Engineer: The surface this binder covers is a patch of strands and loops on an MSP domain-containing protein from Rhabditida. The binder is a helical minibinder of 84 residues.

Target: MEPAELRWSSTGGMQKISLLNQSNERQAIKVKCSDNTVYRVNPVYAIVEPGQTLNVDVMRQNGSNKVDKIVFVTTRAGLEENPKNLFKPGTQSSMMVLPLLATNAAASNNQPAALTAAI

Starting binder: SLSAYRKKAVAKFKAAFKEFAKTGVPSKKFRKAMRSILKVAHKKKIYDAKFWKKYYNKAPEKHREAFNDLLGDVWAEVDELMSQ

Predicted structure:
Amino acid sequence: MEPAELRWSSTGGMQKISLLNQSNERQAIKVKCSDNTVYRVNPVYAIVEPGQTLNVDVMRQNGSNKVDKIVFVTTRAGLEENPKNLFKPGTQSSMMVLPLLATNAAASNNQPAALTAAI
Amino acid sequence: SLSAYRKKAVAKFKAAFKEFAKTGVPSKKFRKAMRSILKVAHKKKIYDAKFWKKYYNKAPEKHREAFNDLLGDVWAEVDELMSQ
């Protein structure tokens, strides 16, 4: 997975994550963030067809520096068209964690990121 | 006005927050009030992070993950609705 983390200035910004479905099955994805008072992700739910790429926008507000994370929760979609139906309590799923780091560094590391993971 | 609309939505949010703080389960009224506040934030392109942090901190620790997850879900709903 590259990059292994997203880095931000404390004043915030916008970055993108690309998720490639390298499997031969439809995948449903839920994008969770540890602090949605500071971060906004879009989309939160999606279905990604085999071989397709989902782009996730991540925006950070001005806020205190701390470590956070995004968790990509994935499960096989089957014939389901509404990904929200697939993330009920007790559903078997896989998880991938992307650390989010913020600093007061004068040089911003905010840049578009391509994150590729096998799901 | 958007300011008056937001004030009413905040009042409804505060009232419904009391039940959420007890149960950890967001009512329809709570979700709707949160959505209304976030629709104004989307239209004005001004996000009040301090407001959301305040209520995150007011929630009992055992219910903070549910609050955080709901905030993310409702933001995504607003983004989808307002992009039409």

How do they meet?

Analyst: None of these binders has been made or assayed; all structures and outcomes are computed. Binder N68 hydrogen-bonds to the target backbone at C33, S34 and N36, while binder Y47, W52, K53 and L71 gather around target loop residue T37. Binder W75 and D79 meet target R40, binder A76 rests on target V44, and binder E65 pairs with target K32.

Engineer: The start is our running best. Say whether G72E raises predicted binding.

Analyst: It doesn't; it lowers it sharply. Binder G72, in helix 4, only grazes target N36 and V44. Glutamate presses on both and bonds to the target's C33 backbone, but the salt bridges from binder E65 and D79 disappear. There is probably too little room for it.

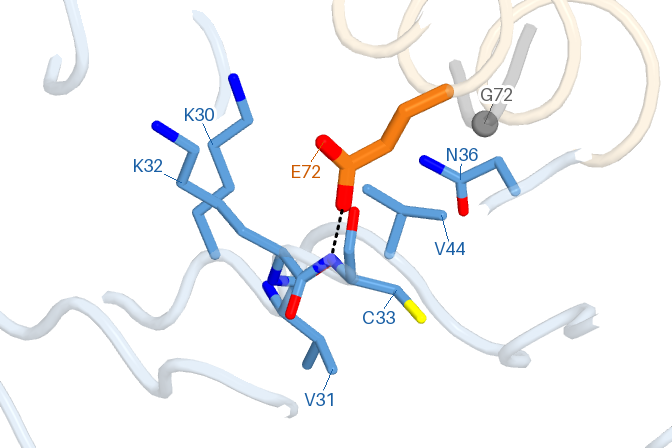
G72E near target K32, C33, N36 and V44, with the old side chain gray, the new orange and target residues blue. Dashes in these pictures mark polar contacts in a single prediction; the text goes by what most predictions agree on, which may be fewer bonds.

Engineer: Is the binder predicted to be worse after A49L+E65D+L71M+D79E than the running best?

Analyst: No, it should bind about the same. The shorter D65 loses target K32, while L49 settles against target T37. M71 keeps leucine's partners and E79 still pairs with target R40, so much of the chemistry is preserved.

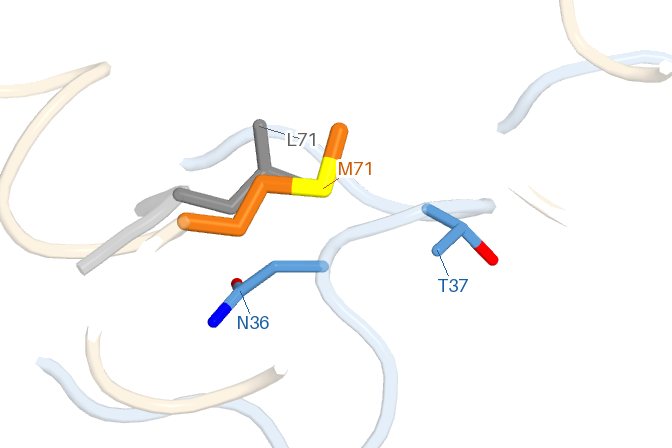
L71M beside target N36 and T37.

Engineer: Does D79T reduce predicted affinity?

Analyst: No, it leaves it as is. Threonine in helix 4 gives up the salt bridge to target R40 and only brushes target N42, so that bridge seems dispensable.

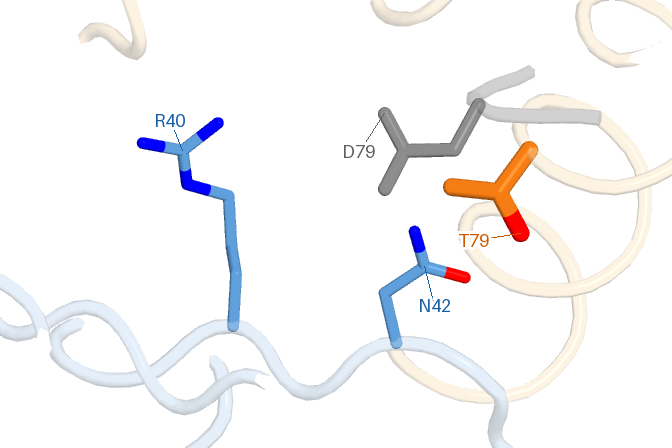
D79T beside target R40 and N42.

Engineer: Say whether Y56Q+E65A+D73L+E77W raises modelled binding.

Analyst: It doesn't; it lowers it greatly. Q56 reaches target T37 and L73 lies against target V44 and Y45, but A65 loses target K32, W77 finds no stable partner, and binder K53 loses its hydrogen bond. Removing three acids from helix 4 near target lysines may be the cost, though no change is isolated.

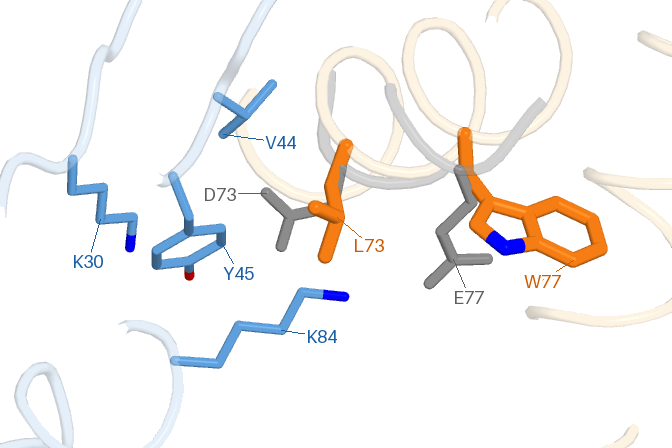
D73L+E77W with target K30, V44, Y45 and K84.

Engineer: Is the binder worse after G72W?

Analyst: Yes, it is predicted to bind far worse. Where glycine sits lightly by target N36 and V44, tryptophan leaves no reliable binding arrangement. Together with G72E, this suggests that helix 4 lies too close to the target here for a large side chain.

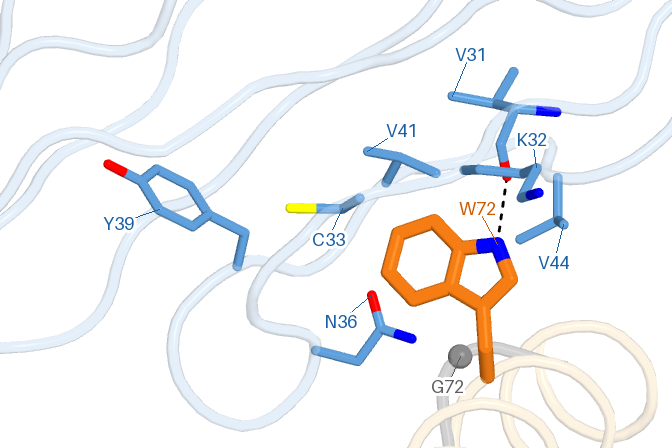
G72W among target K32, C33, N36, Y39 and V44.

Engineer: Does Y56T reduce computed affinity?

Analyst: No, it stays level. This helix 3 tyrosine has no lasting contact and threonine merely skims target T37, so little is at stake.

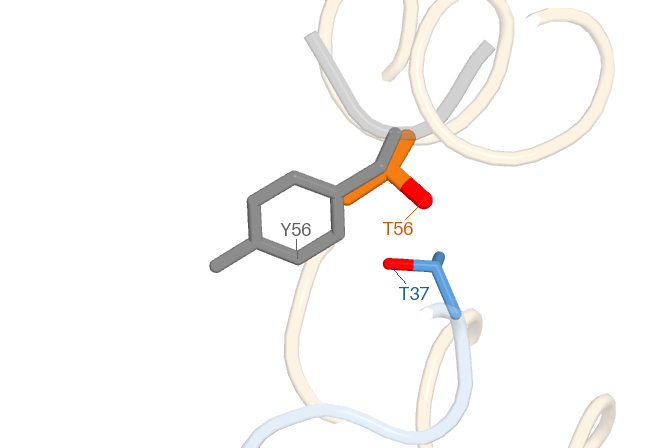
Y56T beside target T37.

Engineer: Say whether K53Y+N68I+A76V+D79S raises predicted binding.

Analyst: It doesn't; binding falls steeply, and the binder cannot be placed reliably. The side chains that paired with target D35 and R40 are gone, and isoleucine lacks the amide that binder N68 offers the target backbone. That loss is a plausible cause, but the four changes can't be separated.

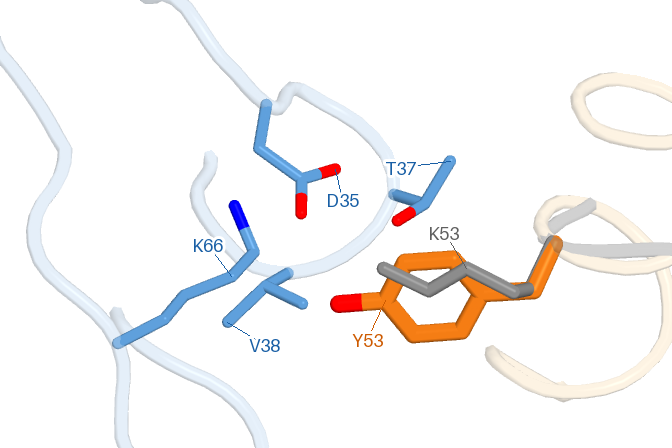
K53Y laid onto the earlier design's pose, near target D35, T37, V38 and K66.

Engineer: Is the binder worse after D73S?

Analyst: No, its expected binding is about the same. The helix 4 aspartate only skirts target K30, V44 and Y45, and serine stays at the edge of target V44. Neither short side chain engages much.

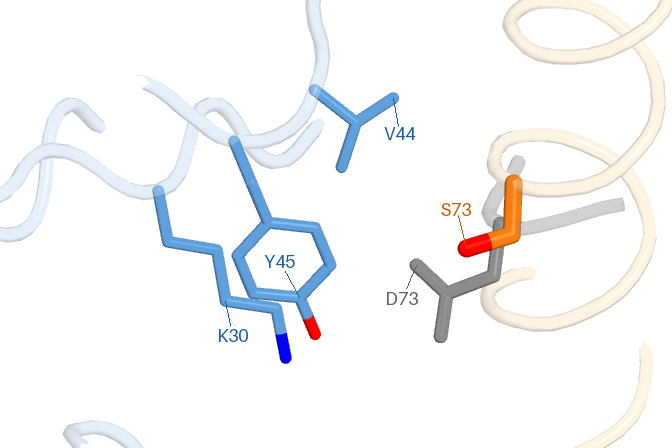
D73S near target K30, V44 and Y45.

Engineer: Does E65F+D69E+D73E+W75I reduce predicted affinity?

Analyst: Yes, it reduces it. The longer E69 and E73 both reach target K30, and E73 also hydrogen-bonds to target Y45. However, F65 drops the bridge to target K32, and I75 offers target R40 a smaller surface than tryptophan does. Those losses may outweigh the gains.

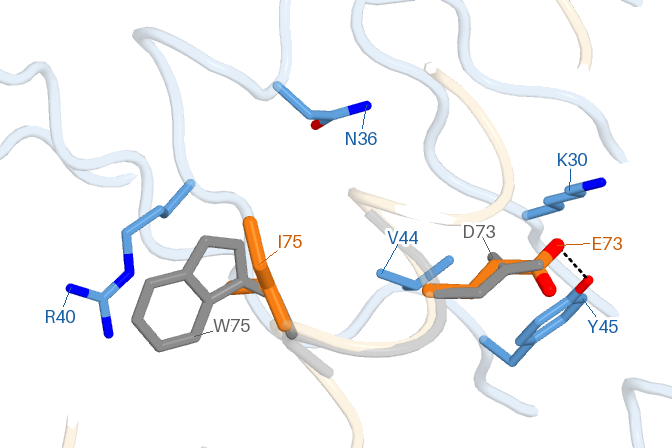
D73E+W75I with target K30, R40 and Y45.

Engineer: Say whether Y47I+A49S+L71I+D73E raises modelled binding.

Analyst: It does, and this mutant becomes the running best. In the binder's loop, I47 trades tyrosine's bond to the target N36 backbone for packing against target Y39, R40 and M59 through Q61. S49 adds a hydrogen bond to the target T37 backbone, I71 stays on target N36, and E73 reaches target K30 and Y45. Binder K53 and E65 lose their salt bridges, so the new contacts apparently more than compensate as a group.

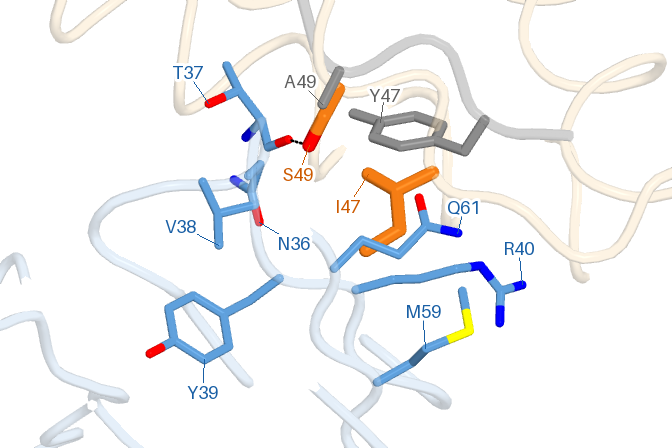
Y47I+A49S with target T37, Y39, R40, M59 and Q61.

Engineer: With those four carried forward, is the binder worse after S36A+I46S+I47Y+K53R?

Analyst: No, it is predicted to bind about the same. Binder A36 and S46 make no stable contact, Y47 resumes its original contacts, and R53 bonds to target D35 and T37 while sitting near the like charge of target K66. Restoring tyrosine at no net cost hints that I47 is not essential to the previous gain.

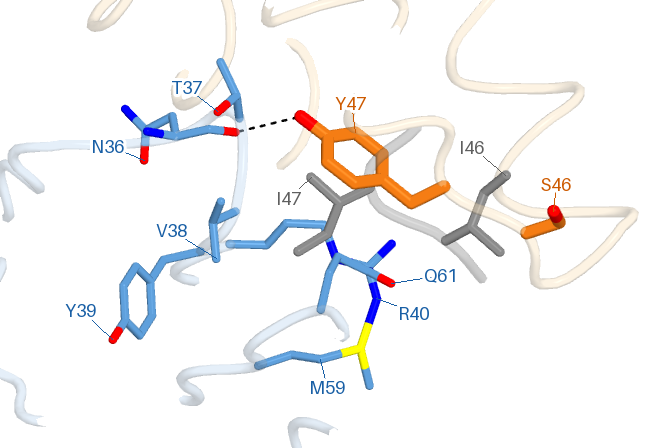
I46S+I47Y with target N36, T37, M59 and Q61.

Engineer: Does K53R alone reduce expected affinity?

Analyst: No, it leaves it as is. The helix 3 lysine rests on target T37, whereas arginine just brushes target T37, V38 and G63. The charge is kept, and neither forms a salt bridge here.

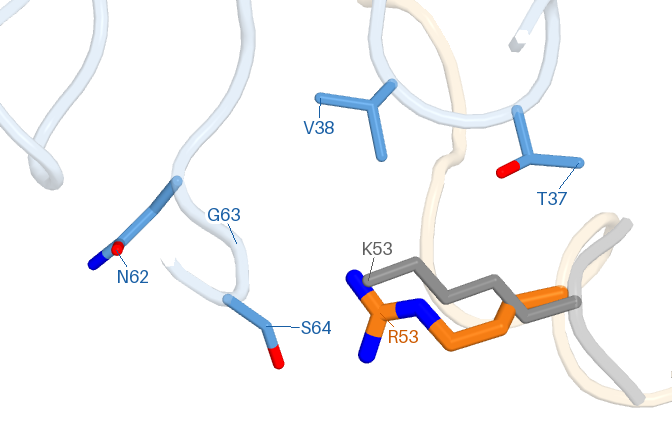
K53R near target T37, V38 and G63.

Engineer: Say whether W52Y+Y56E+W75E+A76I raises predicted binding.

Analyst: It doesn't; it lowers it greatly, and the binder sits differently. Positions 52 and 56 lose touch with target T37. Position 75 leaves target R40 for K30 and K32, and position 76 leaves target V44 and Y45 for K32 through S34 and V71. The two tryptophans and the small alanine may help seat the original arrangement.

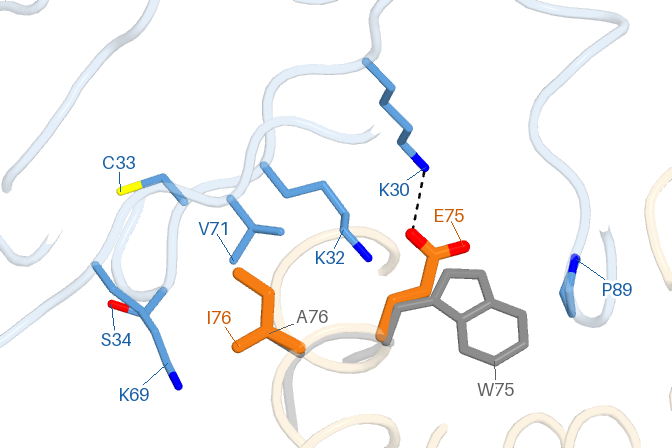
W75E+A76I near target K30, K32, S34 and V71, with the old binder laid onto the new pose.

Engineer: Is the binder worse after I46T?

Analyst: No, modelled binding is about the same. This loop position swaps a glancing contact with target M59 for a hydrogen bond to target Q61. The bond may do little more than replace one to water.

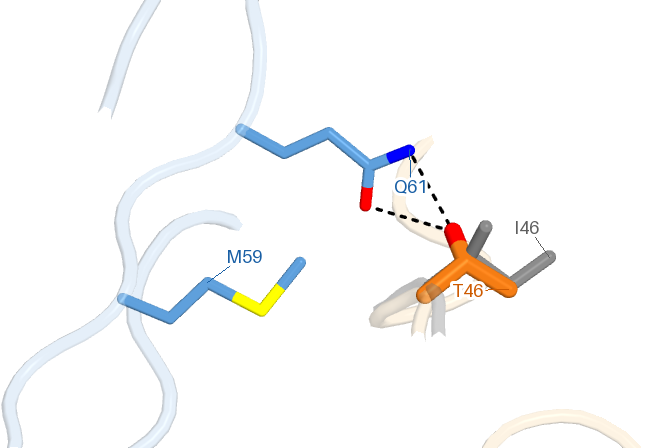
I46T beside target M59 and Q61.

Engineer: Does K53F+W75D+D79T+E80Q reduce computed affinity?

Analyst: Yes, severely, and no dependable placement emerges. The changes remove the tryptophan lying on target R40, the acids paired with target R40 and K84, and the lysine on target T37. D79T alone is tolerated in the starting binder, which casts suspicion on the others or on the combination.

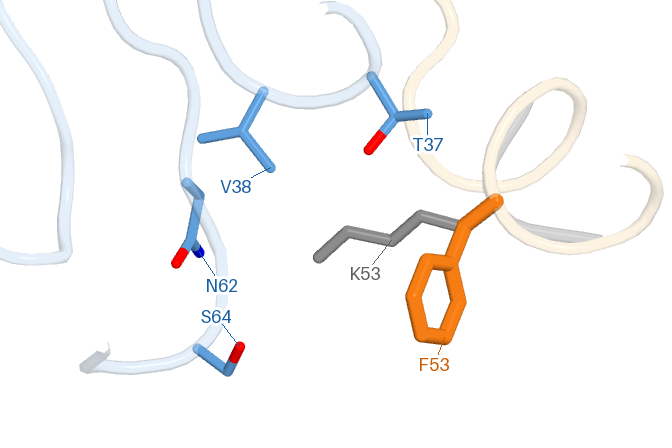
K53F near target T37, V38, N62 and S64.

Engineer: Say whether I47N raises predicted binding.

Analyst: It does, making this the running best. Asparagine gives up isoleucine's broad packing, stays against target Q61 and hydrogen-bonds to the target N62 backbone. The binder shifts: its D48 pairs with target R40 and its E65 with target K32, although its E73 loses target K30 and its S49 trades target T37 for V38. A compact amide seems to suit this polar target loop, perhaps partly by allowing that shift.

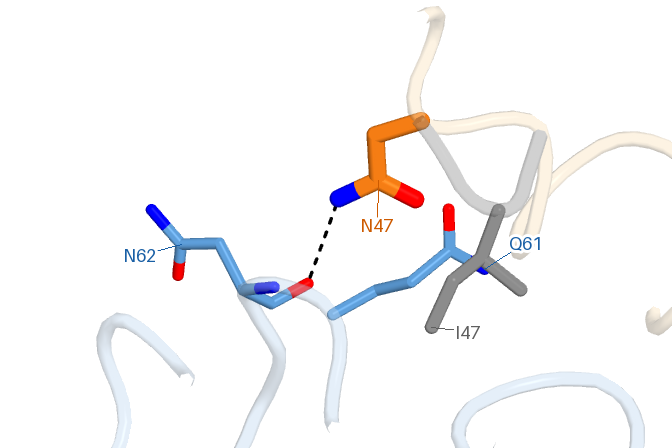
I47N beside target Q61 and N62, with the old binder laid onto the new pose.

Engineer: Keeping N47, is the binder worse after I71P?

Analyst: Yes, it is expected to bind worse. Proline retains little of isoleucine's contact with target N36. Binder N68 also loses its packing there, and binder D69 its bridge to target K32. Lacking a backbone amide hydrogen, proline probably distorts helix 4.

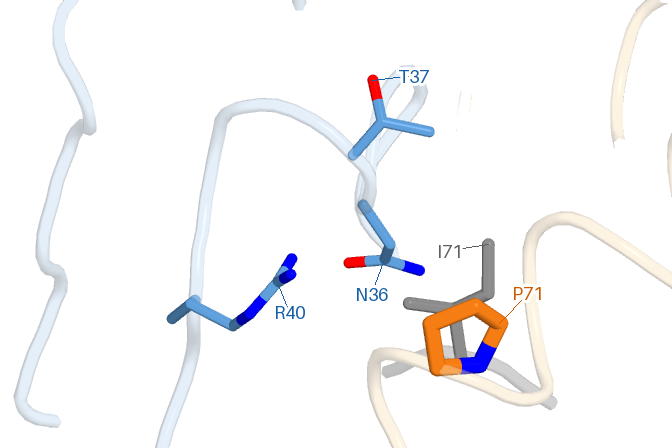
I71P near target N36, T37 and R40.

Engineer: Does E65Q+E73D+E77K+D79E reduce predicted affinity?

Analyst: Yes, by a wide margin. Q65 and K77 lose the bridges to target K32 and K84, the shorter D73 loses the hydrogen bond to target Y45, and E79 touches target N42 without bonding to it. A less acidic helix 4 probably suits these lysines poorly.

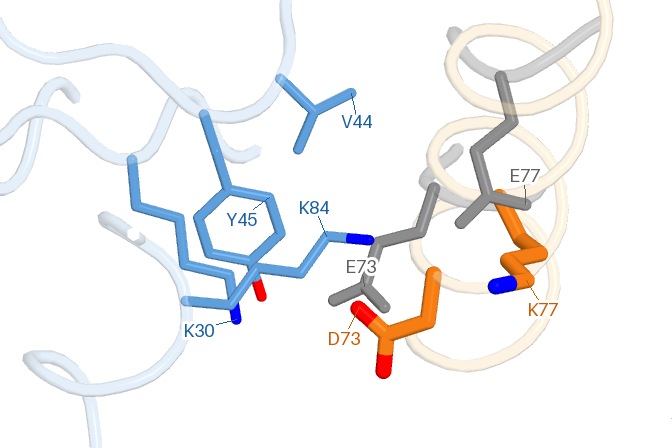
E73D+E77K with target K30, Y45 and K84.

Engineer: Say whether S49D+E65W+N68Q+E80R raises modelled binding.

Analyst: It doesn't; it lowers it sharply. W65 spreads over the target around K32 but forfeits the salt bridge, Q68 loses the bond to the target C33 backbone, and R80 remains peripheral. D49 leaves target V38, and binder N47 and D48 lose their partners. The extra packing apparently can't replace these polar contacts.

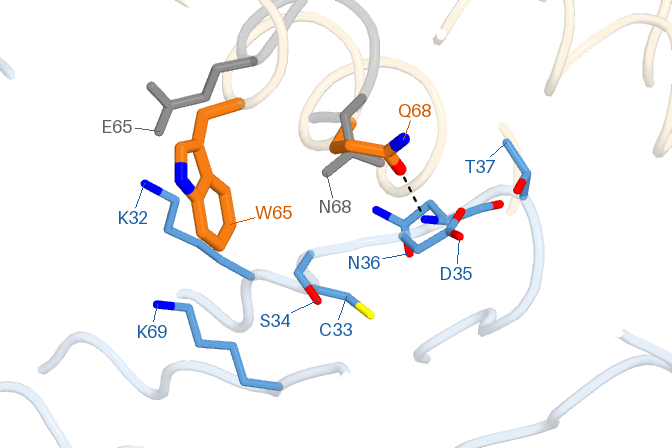
E65W+N68Q with target K32, C33, S34, N36 and K69.

Engineer: Which design is best overall?

Analyst: The one carrying Y47N+A49S+L71I+D73E, which is predicted to bind far better than the start, with a confidently modelled interface.

Its sequence: SLSAYRKKAVAKFKAAFKEFAKTGVPSKKFRKAMRSILKVAHKKKINDSKFWKKYYNKAPEKHREAFNDLIGEVWAEVDELMSQ

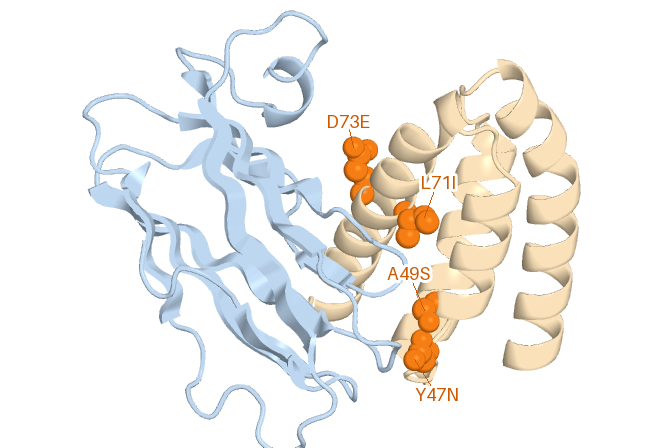
The final complex, with the target pale blue, the binder pale orange and side chains that differ from the start as orange spheres.

Engineer: What does this target want from a binder?

Analyst: The predictions favor a closely seated helix 4, with glycine at binder position 72, asparagine at 68 to bond with the target backbone at C33 and N36, and a hydrophobic side chain such as isoleucine at 71. In the binder's loop they favor asparagine at 47 against target Q61 and N62, with binder D48 meeting target R40 and binder S49 on target V38.

On evidence from grouped changes, they also favor keeping binder W52 on target T37, binder W75 on target R40 and M59, and a small A76 by target V44. The same goes for the acids: binder E65 and D69 for target K32, binder E77 for target K84, and a glutamate at 73, long enough to reach target Y45.

Binder positions 46, 53, 56 and 79 each tolerate the single change tried. The predictions argue against bulk at 72, proline at 71 and, less directly, replacing W75 or N68 or removing several acids from helix 4 at once.